# A nanobody interface with cytochrome c

Target, cytochrome c from a Pseudomonadota bacterium: MRAASILFALGFGLAAADATAAAPPQFNYILHCQGCHLADGQATPGKIPPLVGAGRFLSVEGGRQFLVRVPGVSLSIIPDDELAELMNWMLYRFSAEDMPADFEPYTAEEVGRYRQDPLVEVETVRAGMLGEYEEL

Starting nanobody (VHH): QVQLQESGGGLVQAGGSLRLSCAASGITVNLNTTAWYRQTPGKQRERIAIIAPGGLIDYVDSVKGRFTISRDDAKNTMYLQMNSLIPEDTAVYYCNLFYRSGESSSLFWGRGTQVTVSS

Predicted complex (target, then binder):
Amino acid sequence: MRAASILFALGFGLAAADATAAAPPQFNYILHCQGCHLADGQATPGKIPPLVGAGRFLSVEGGRQFLVRVPGVSLSIIPDDELAELMNWMLYRFSAEDMPADFEPYTAEEVGRYRQDPLVEVETVRAGMLGEYEEL
Amino acid sequence: QVQLQESGGGLVQAGGSLRLSCAASGITVNLNTTAWYRQTPGKQRERIAIIAPGGLIDYVDSVKGRFTISRDDAKNTMYLQMNSLIPEDTAVYYCNLFYRSGESSSLFWGRGTQVTVSS
């Protein structure tokens, strides 16, 4: 009787670099956004614009950049990869019916570029873009 | 009227240190999100350090461990301590403050201060 030594070729390629897993979008929404927009993406009455309908900006020139350049987004302490996932999650969760059929998801690289230029005149720009949207 | 005024820029040799100051008037620094940005000619402006009202801090990787953002509440001033400077740190440095009330938000910029790191 020869005992065959079973060599376990279990390639546990456990890289010792798993400490940086991205936080889920819902967690980042609760932590950074829900204080002003509530669980349902609504506005504070008379104070904070709603996330509902934010997808309309994606149909207007400059709107894709605008959604990231809003200071509440651009100045958040959320890493670029998590921020991109959060933007995509929020748009479909709160504005799915407004999304363009050809929407390309945000990427970390893209949001990292746009967020470097936070917008000073948010309400004026927002109103102008919604006016352009209504003309479509 | 809100104003932000940067100071402390200048010429420094590589390996040296500088401390930038951002004095605020008309608004309280520690109650608002504040940040440092820099811009080199021909490149996009970059946020390099940020501090939230609760004291949460973040840095871009290129300055982490070398730069420190802080606040002095008594002086209503934000600081950027820059150590181990390298020529790639040469830029105009801007401070920035994001104010939010329940009705509106506003973003304020300083005028910038030049930092030049010679080799």
């Amino acid at each position: 009787m020869r005992a065959a030594s079973i060599l376990f070729a279990l390639g546990f390629g456990l890289a010792a670099a798993d400490a940086t897993a991205a936080a889920p979008p819902q967690f980042n929404y609760i932590l950074h956004c829900q204080g002003c927009h509530l669980a349902d993406g609504q506005a504070t009455p008379g104070k904070i614009p709603p996330l509902v309908g934010a997808g309309r900006f994606l149909s207007v020139e400059g709107g894709r950049q605008f959604l990231v350049r809003v200071p509440g987004v651009s100045l958040s302490i959320i890493p670029d990869d998590e921020l991109a996932e959060l933007m995509n999650w929020m748009l479909y969760r709160f504005s799915a019916e407004d999304m363009p059929a050809d929407f390309e998801p945000y990427t970390a690289e893209e949001v990292g570029r746009y967020r470097q230029d936070p917008l000073v005149e948010v309400e004026t720009v927002r109103a102008g873009m919604l006016g352009e949207y209504e003309e479509l | 009227q809100v104003q932000l005024q940067e100071s402390g820029g200048g010429l420094v040799q590589a390996g040296g240190s500088l401390r930038l100051s951002c004095a605020a008037s008309g608004i309280t620094v520690n109650l608002n999100t504040t940040a440092w940005y820099r811009q080199t000619p021909g490149k996009q402006r970059e946020r390099i350090a940020i501090i939230a009202p609760g004291g949460l801090i973040d840095y871009v990787d290129s300055v982490k461990g070398r730069f420190t953002i802080s606040r002095d509440d008594a002086k209503n001033t934000m600081y950027l301590q820059m150590n181990s400077l390298i020529p790639e740190d040469t830029a105009v440095y801007y401070c920035n403050l994001f104010y939010r009330s329940g009705e509106s938000s506003s973003l304020f910029w300083g005028r910038g201060t030049q930092v030049t790191v010679s080799s």

The site includes target P71, G72 and L75 in helix, I77 and K47 in loops, and a stretch from R113 to V122. The nanobody meets it with CDR2, CDR3 and framework residues. Numbering is sequential along each chain, not an antibody scheme.

All structures and outcomes here are computed, and none has been checked by experiment. Each mutant is compared with the parent sequence, the best design up to that point.

## The CDRs around target L75 and I77

I50L+L56W+G102Q makes predicted binding far weaker. In the parent, CDR2 residue I50 rests against target L75 and I77, L56 against I77, and CDR3 residue G102 grazes target I48. The mutant has no reliable placement, and the three effects cannot be separated.

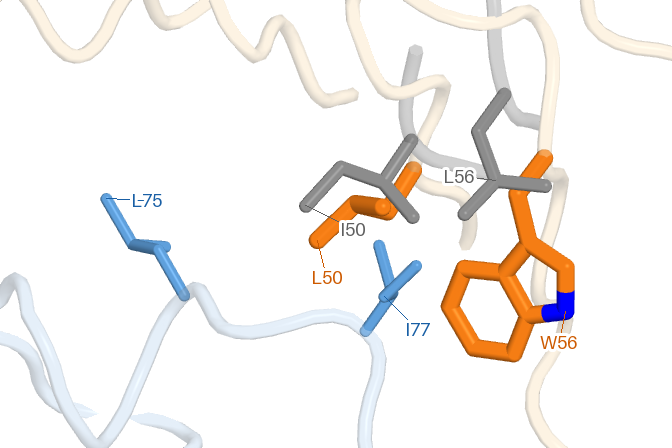
I50L and L56W near target L75 and I77, with old side chains gray, new ones orange and target residues blue. Throughout, dashed lines are the polar contacts of just the one model drawn; the text follows the consensus of the predictions, so the two can differ.

T33P+N96D+E103L is a far poorer predicted binder, again without a dependable pose. Parent T33 (CDR1) and N96 (CDR3) skim target L75, while E103 lies against target K47. A stiffened backbone, a charge beside leucine or the loss of an acid near lysine could each contribute.

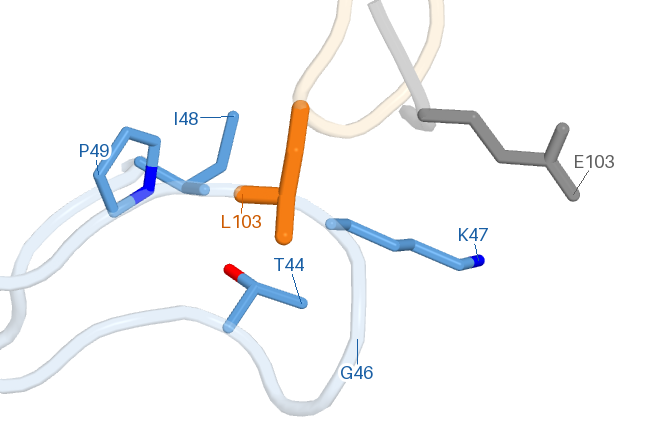
E103L overlaid on the parent's pose, near target K47, I48 and P49.

With I50W alone, predicted affinity is far lower. The model cannot settle on a complex, which suggests that an indole does not fit where isoleucine meets target L75 and I77.

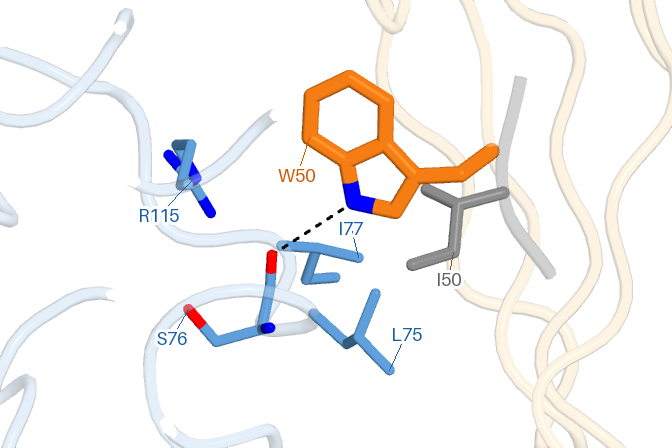
I50W beside target L75, S76, I77 and R115.

F98W, in CDR3, gives stronger predicted binding and is carried forward. Both rings cover target P71, G72 and L75. Glycine leaves the helix backbone exposed, and the broader indole probably covers that flat patch more fully.

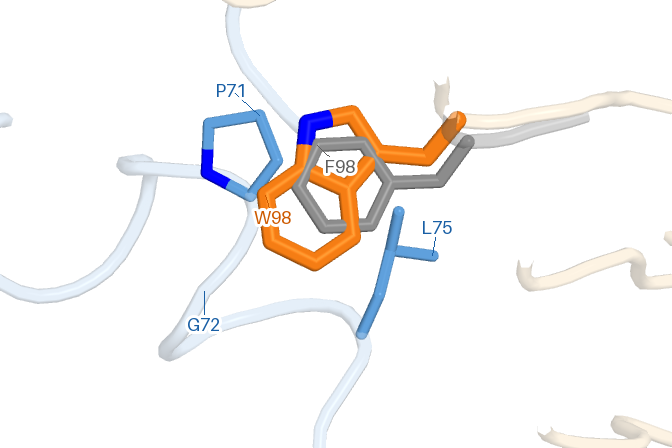
F98W beside target P71, G72 and L75.

A52L, in CDR2, raises predicted affinity and joins the parent sequence. Alanine hardly reaches target I77, whereas leucine packs against it, plausibly burying more nonpolar surface. Nearby, binder T33 gains contact with target L75, and I50 gives up I77 while keeping L75.

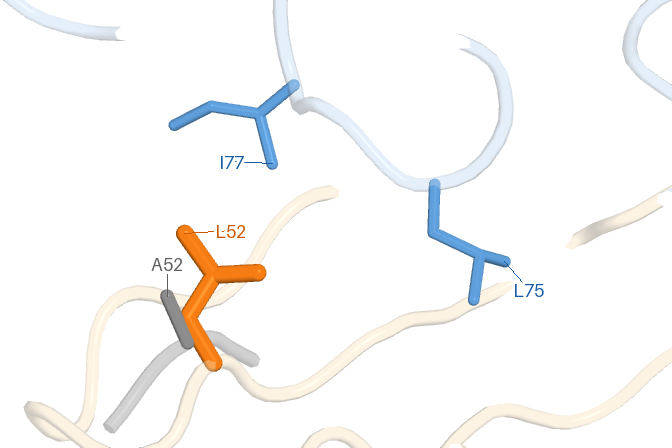
A52L beside target L75 and I77.

For I50Y, predicted binding is far weaker. Isoleucine's contact with target L75 gives way to an uncertain pose. As with tryptophan, a ring seems to be the wrong shape here.

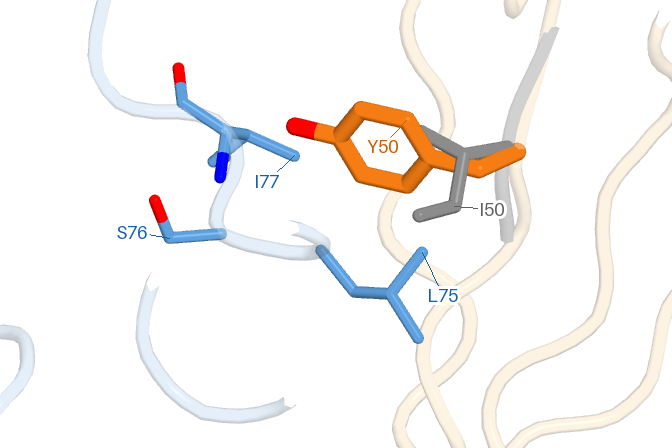
I50Y overlaid on the parent's pose, near target L75, S76 and I77.

## CDR3 and CDR2 along the target loops

I50L+S105V+L107M is a far poorer predicted binder. In the parent's CDR3, S105 touches target V122, and L107 lies across target P118, L119 and V120, with a backbone hydrogen bond to V120. No convincing complex emerges for the mutant. I50L recurs from an earlier loss, but is never tested alone.

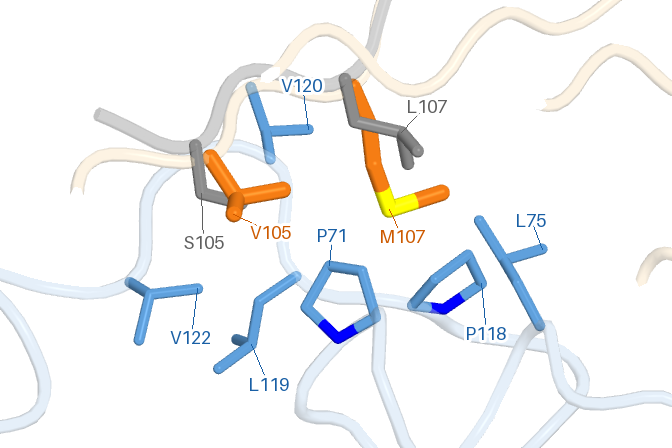
L107M and S105V overlaid on the parent's pose, near target P118, L119, V120 and V122.

G102P leaves predicted affinity about the same, so glycine stays. Proline turns a glancing contact with target K47 into packing, but binder E103 loses its contacts with target G46 and K47, including a backbone hydrogen bond. Gain and loss may cancel.

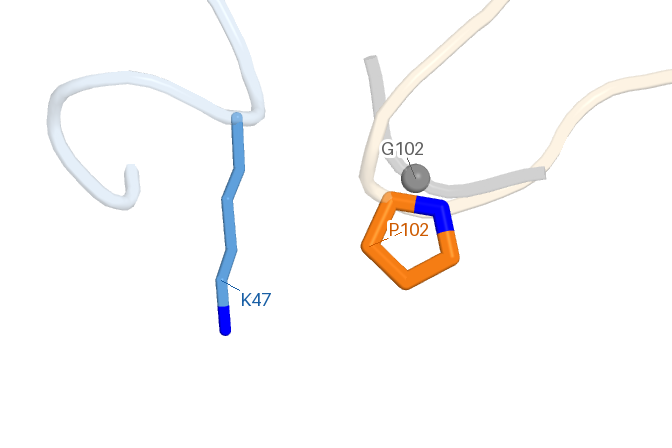
G102P beside target K47.

D58P, in CDR2, makes predicted binding far weaker. Both residues touch target I77, and only binder T33's contact with target L75 disappears, which hardly explains so large a drop. Proline lacks a backbone NH and may disturb the strand that supports CDR2.

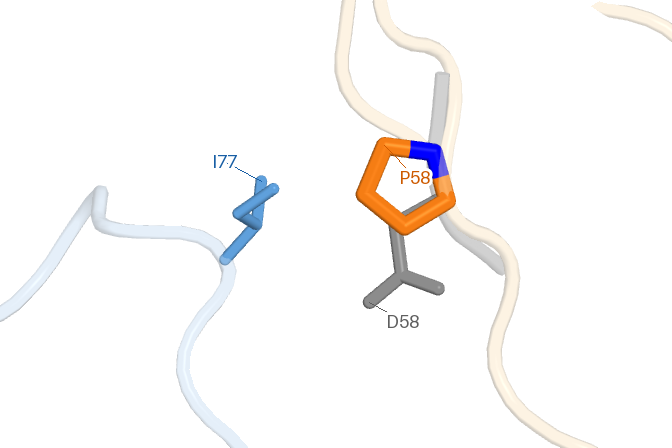
D58P beside target I77.

Predicted affinity is far lower with L52S. Leucine's packing against target I77 gives way to a complex the model cannot place with confidence. Alanine, leucine and serine together suggest that this position benefits from nonpolar bulk.

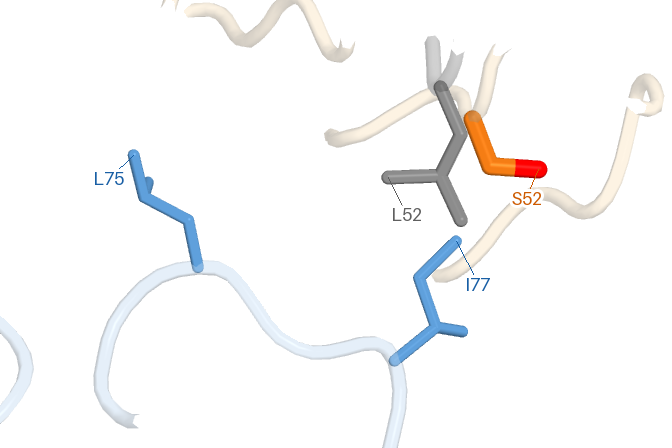
L52S beside target L75 and I77.

R100N, in CDR3, has little effect on predicted binding and is not kept. Arginine only brushes target C36 and I48, and asparagine makes no lasting contact. Backbone hydrogen bonds from binder E103 to target K47 and from L107 to target V120 also vanish, so neither appears essential.

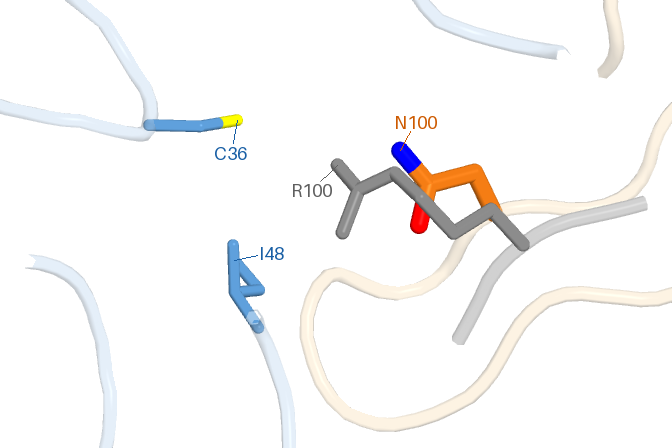
R100N near target C36 and I48.

I50F+S106D+L107I lowers predicted affinity sharply. Parent I50 meets target L75, S106 skims target V120, and L107 spans target P118 to V120; the mutant has no trustworthy pose. Another ring at position 50 is a likely cause, though the CDR3 mutations may contribute.

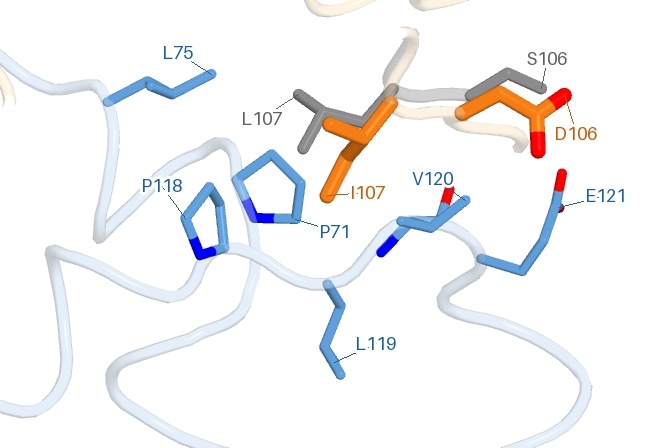
L107I and S106D overlaid on the parent's pose, near target P118, L119, V120 and E121.

L56P+R100N+G102P is about as good a predicted binder as the parent, which stays. P56 loosens contact with target I77, N100 has no steady partner, P102 only grazes target K47, and binder E103 loses target G46 and K47. These contacts appear peripheral.

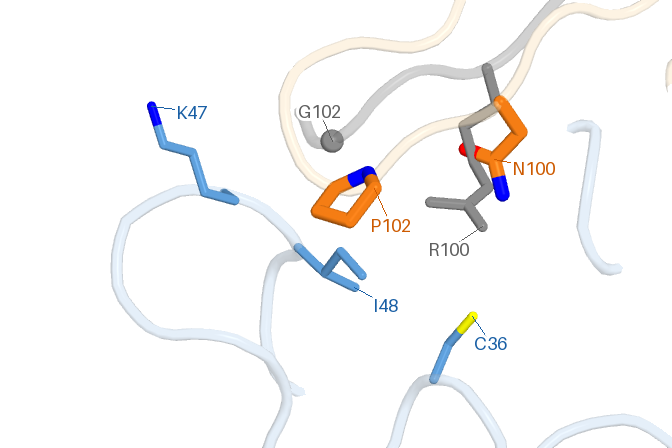
G102P and R100N near target C36, K47 and I48.

With L56R+S105Q+L107F, predicted binding is far weaker. R56 still meets target I77, but Q105 retains only a light touch on target V122. F107 reaches target L75 and keeps P118 and V120, while losing L119 and the backbone hydrogen bond. Binder T33 and E103 also lose contacts. A poorly seated CDR3 is plausible, but no mutation is isolated.

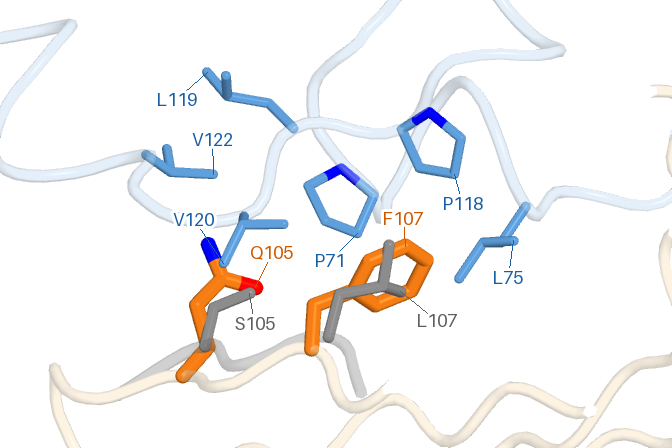
L107F and S105Q near target L75, P118, V120 and V122.

## CDR3 at the target helix and K47

W98Y is a poorer predicted binder. Tyrosine keeps target P71 and L75 but loses G72, and binder L107 loses target L119 and its hydrogen bond to V120. Tryptophan outperforms both single rings, consistent with a preference for broad aromatic coverage.

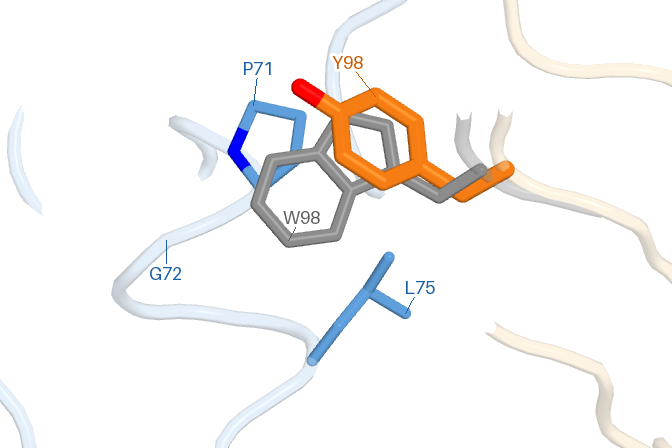
W98Y beside target P71, G72 and L75.

L56R+G102E+S106R gives higher predicted affinity and is kept. E102 forms a salt bridge with target K47, which glycine barely reached. R106 packs against target V120, which serine only skimmed, and binder L107 gains target P71. R56 trades leucine's packing for light contact with target H32 and I77, while binder T33 loses target L75 and E103 loses target G46 and its hydrogen bond to K47. The new charge pair and packing may outweigh these losses, but no single mutation can be credited.

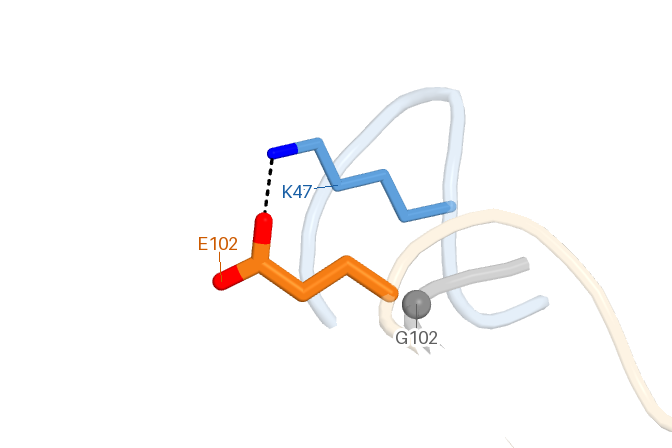
G102E beside target K47.

## The whole interface

The best design carries A52L+L56R+F98W+G102E+S106R. Its modelled interface is confident, and its predicted binding is far stronger than that of the starting nanobody.

Final sequence: QVQLQESGGGLVQAGGSLRLSCAASGITVNLNTTAWYRQTPGKQRERIAIILPGGRIDYVDSVKGRFTISRDDAKNTMYLQMNSLIPEDTAVYYCNLWYRSEESSRLFWGRGTQVTVSS

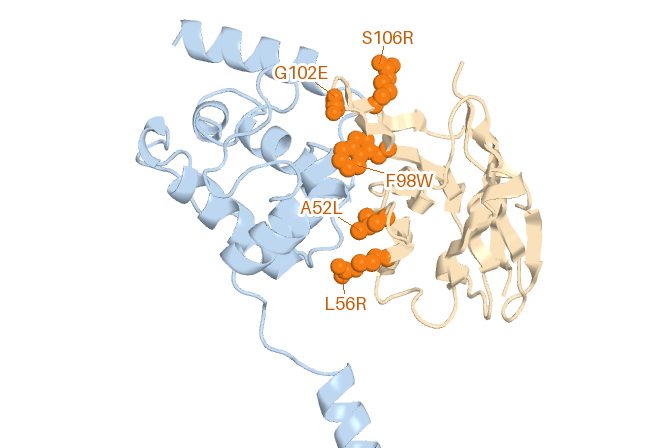
The final complex, with the target pale blue, the binder pale orange and side chains that differ from the start as orange spheres.

The predictions favor a nonpolar center: tryptophan at binder position 98 over target P71, G72 and L75, isoleucine at 50 against target L75, and leucine at 52 against target I77. Leucine at 107 covers target P118 to V120; every mutant replacing it is a poorer predicted binder, though each carries other mutations too.

The framework contributes throughout, but is not probed by mutation. In the final model, binder Y37 and W109 rest on target P118, Q44 hydrogen-bonds to the backbone of target R113, and binder R47 to the backbone of target S74 to S76, despite the like charge of target R115 nearby.

At the rim, the predictions favor an acid at 102 facing target K47 and arginine at 106 along target V120, with support only as a combination with R56. Positions 56 and 100 appear more tolerant. The predictions argue against aromatic rings at 50, a small polar residue at 52, proline at 58 and a smaller ring at 98.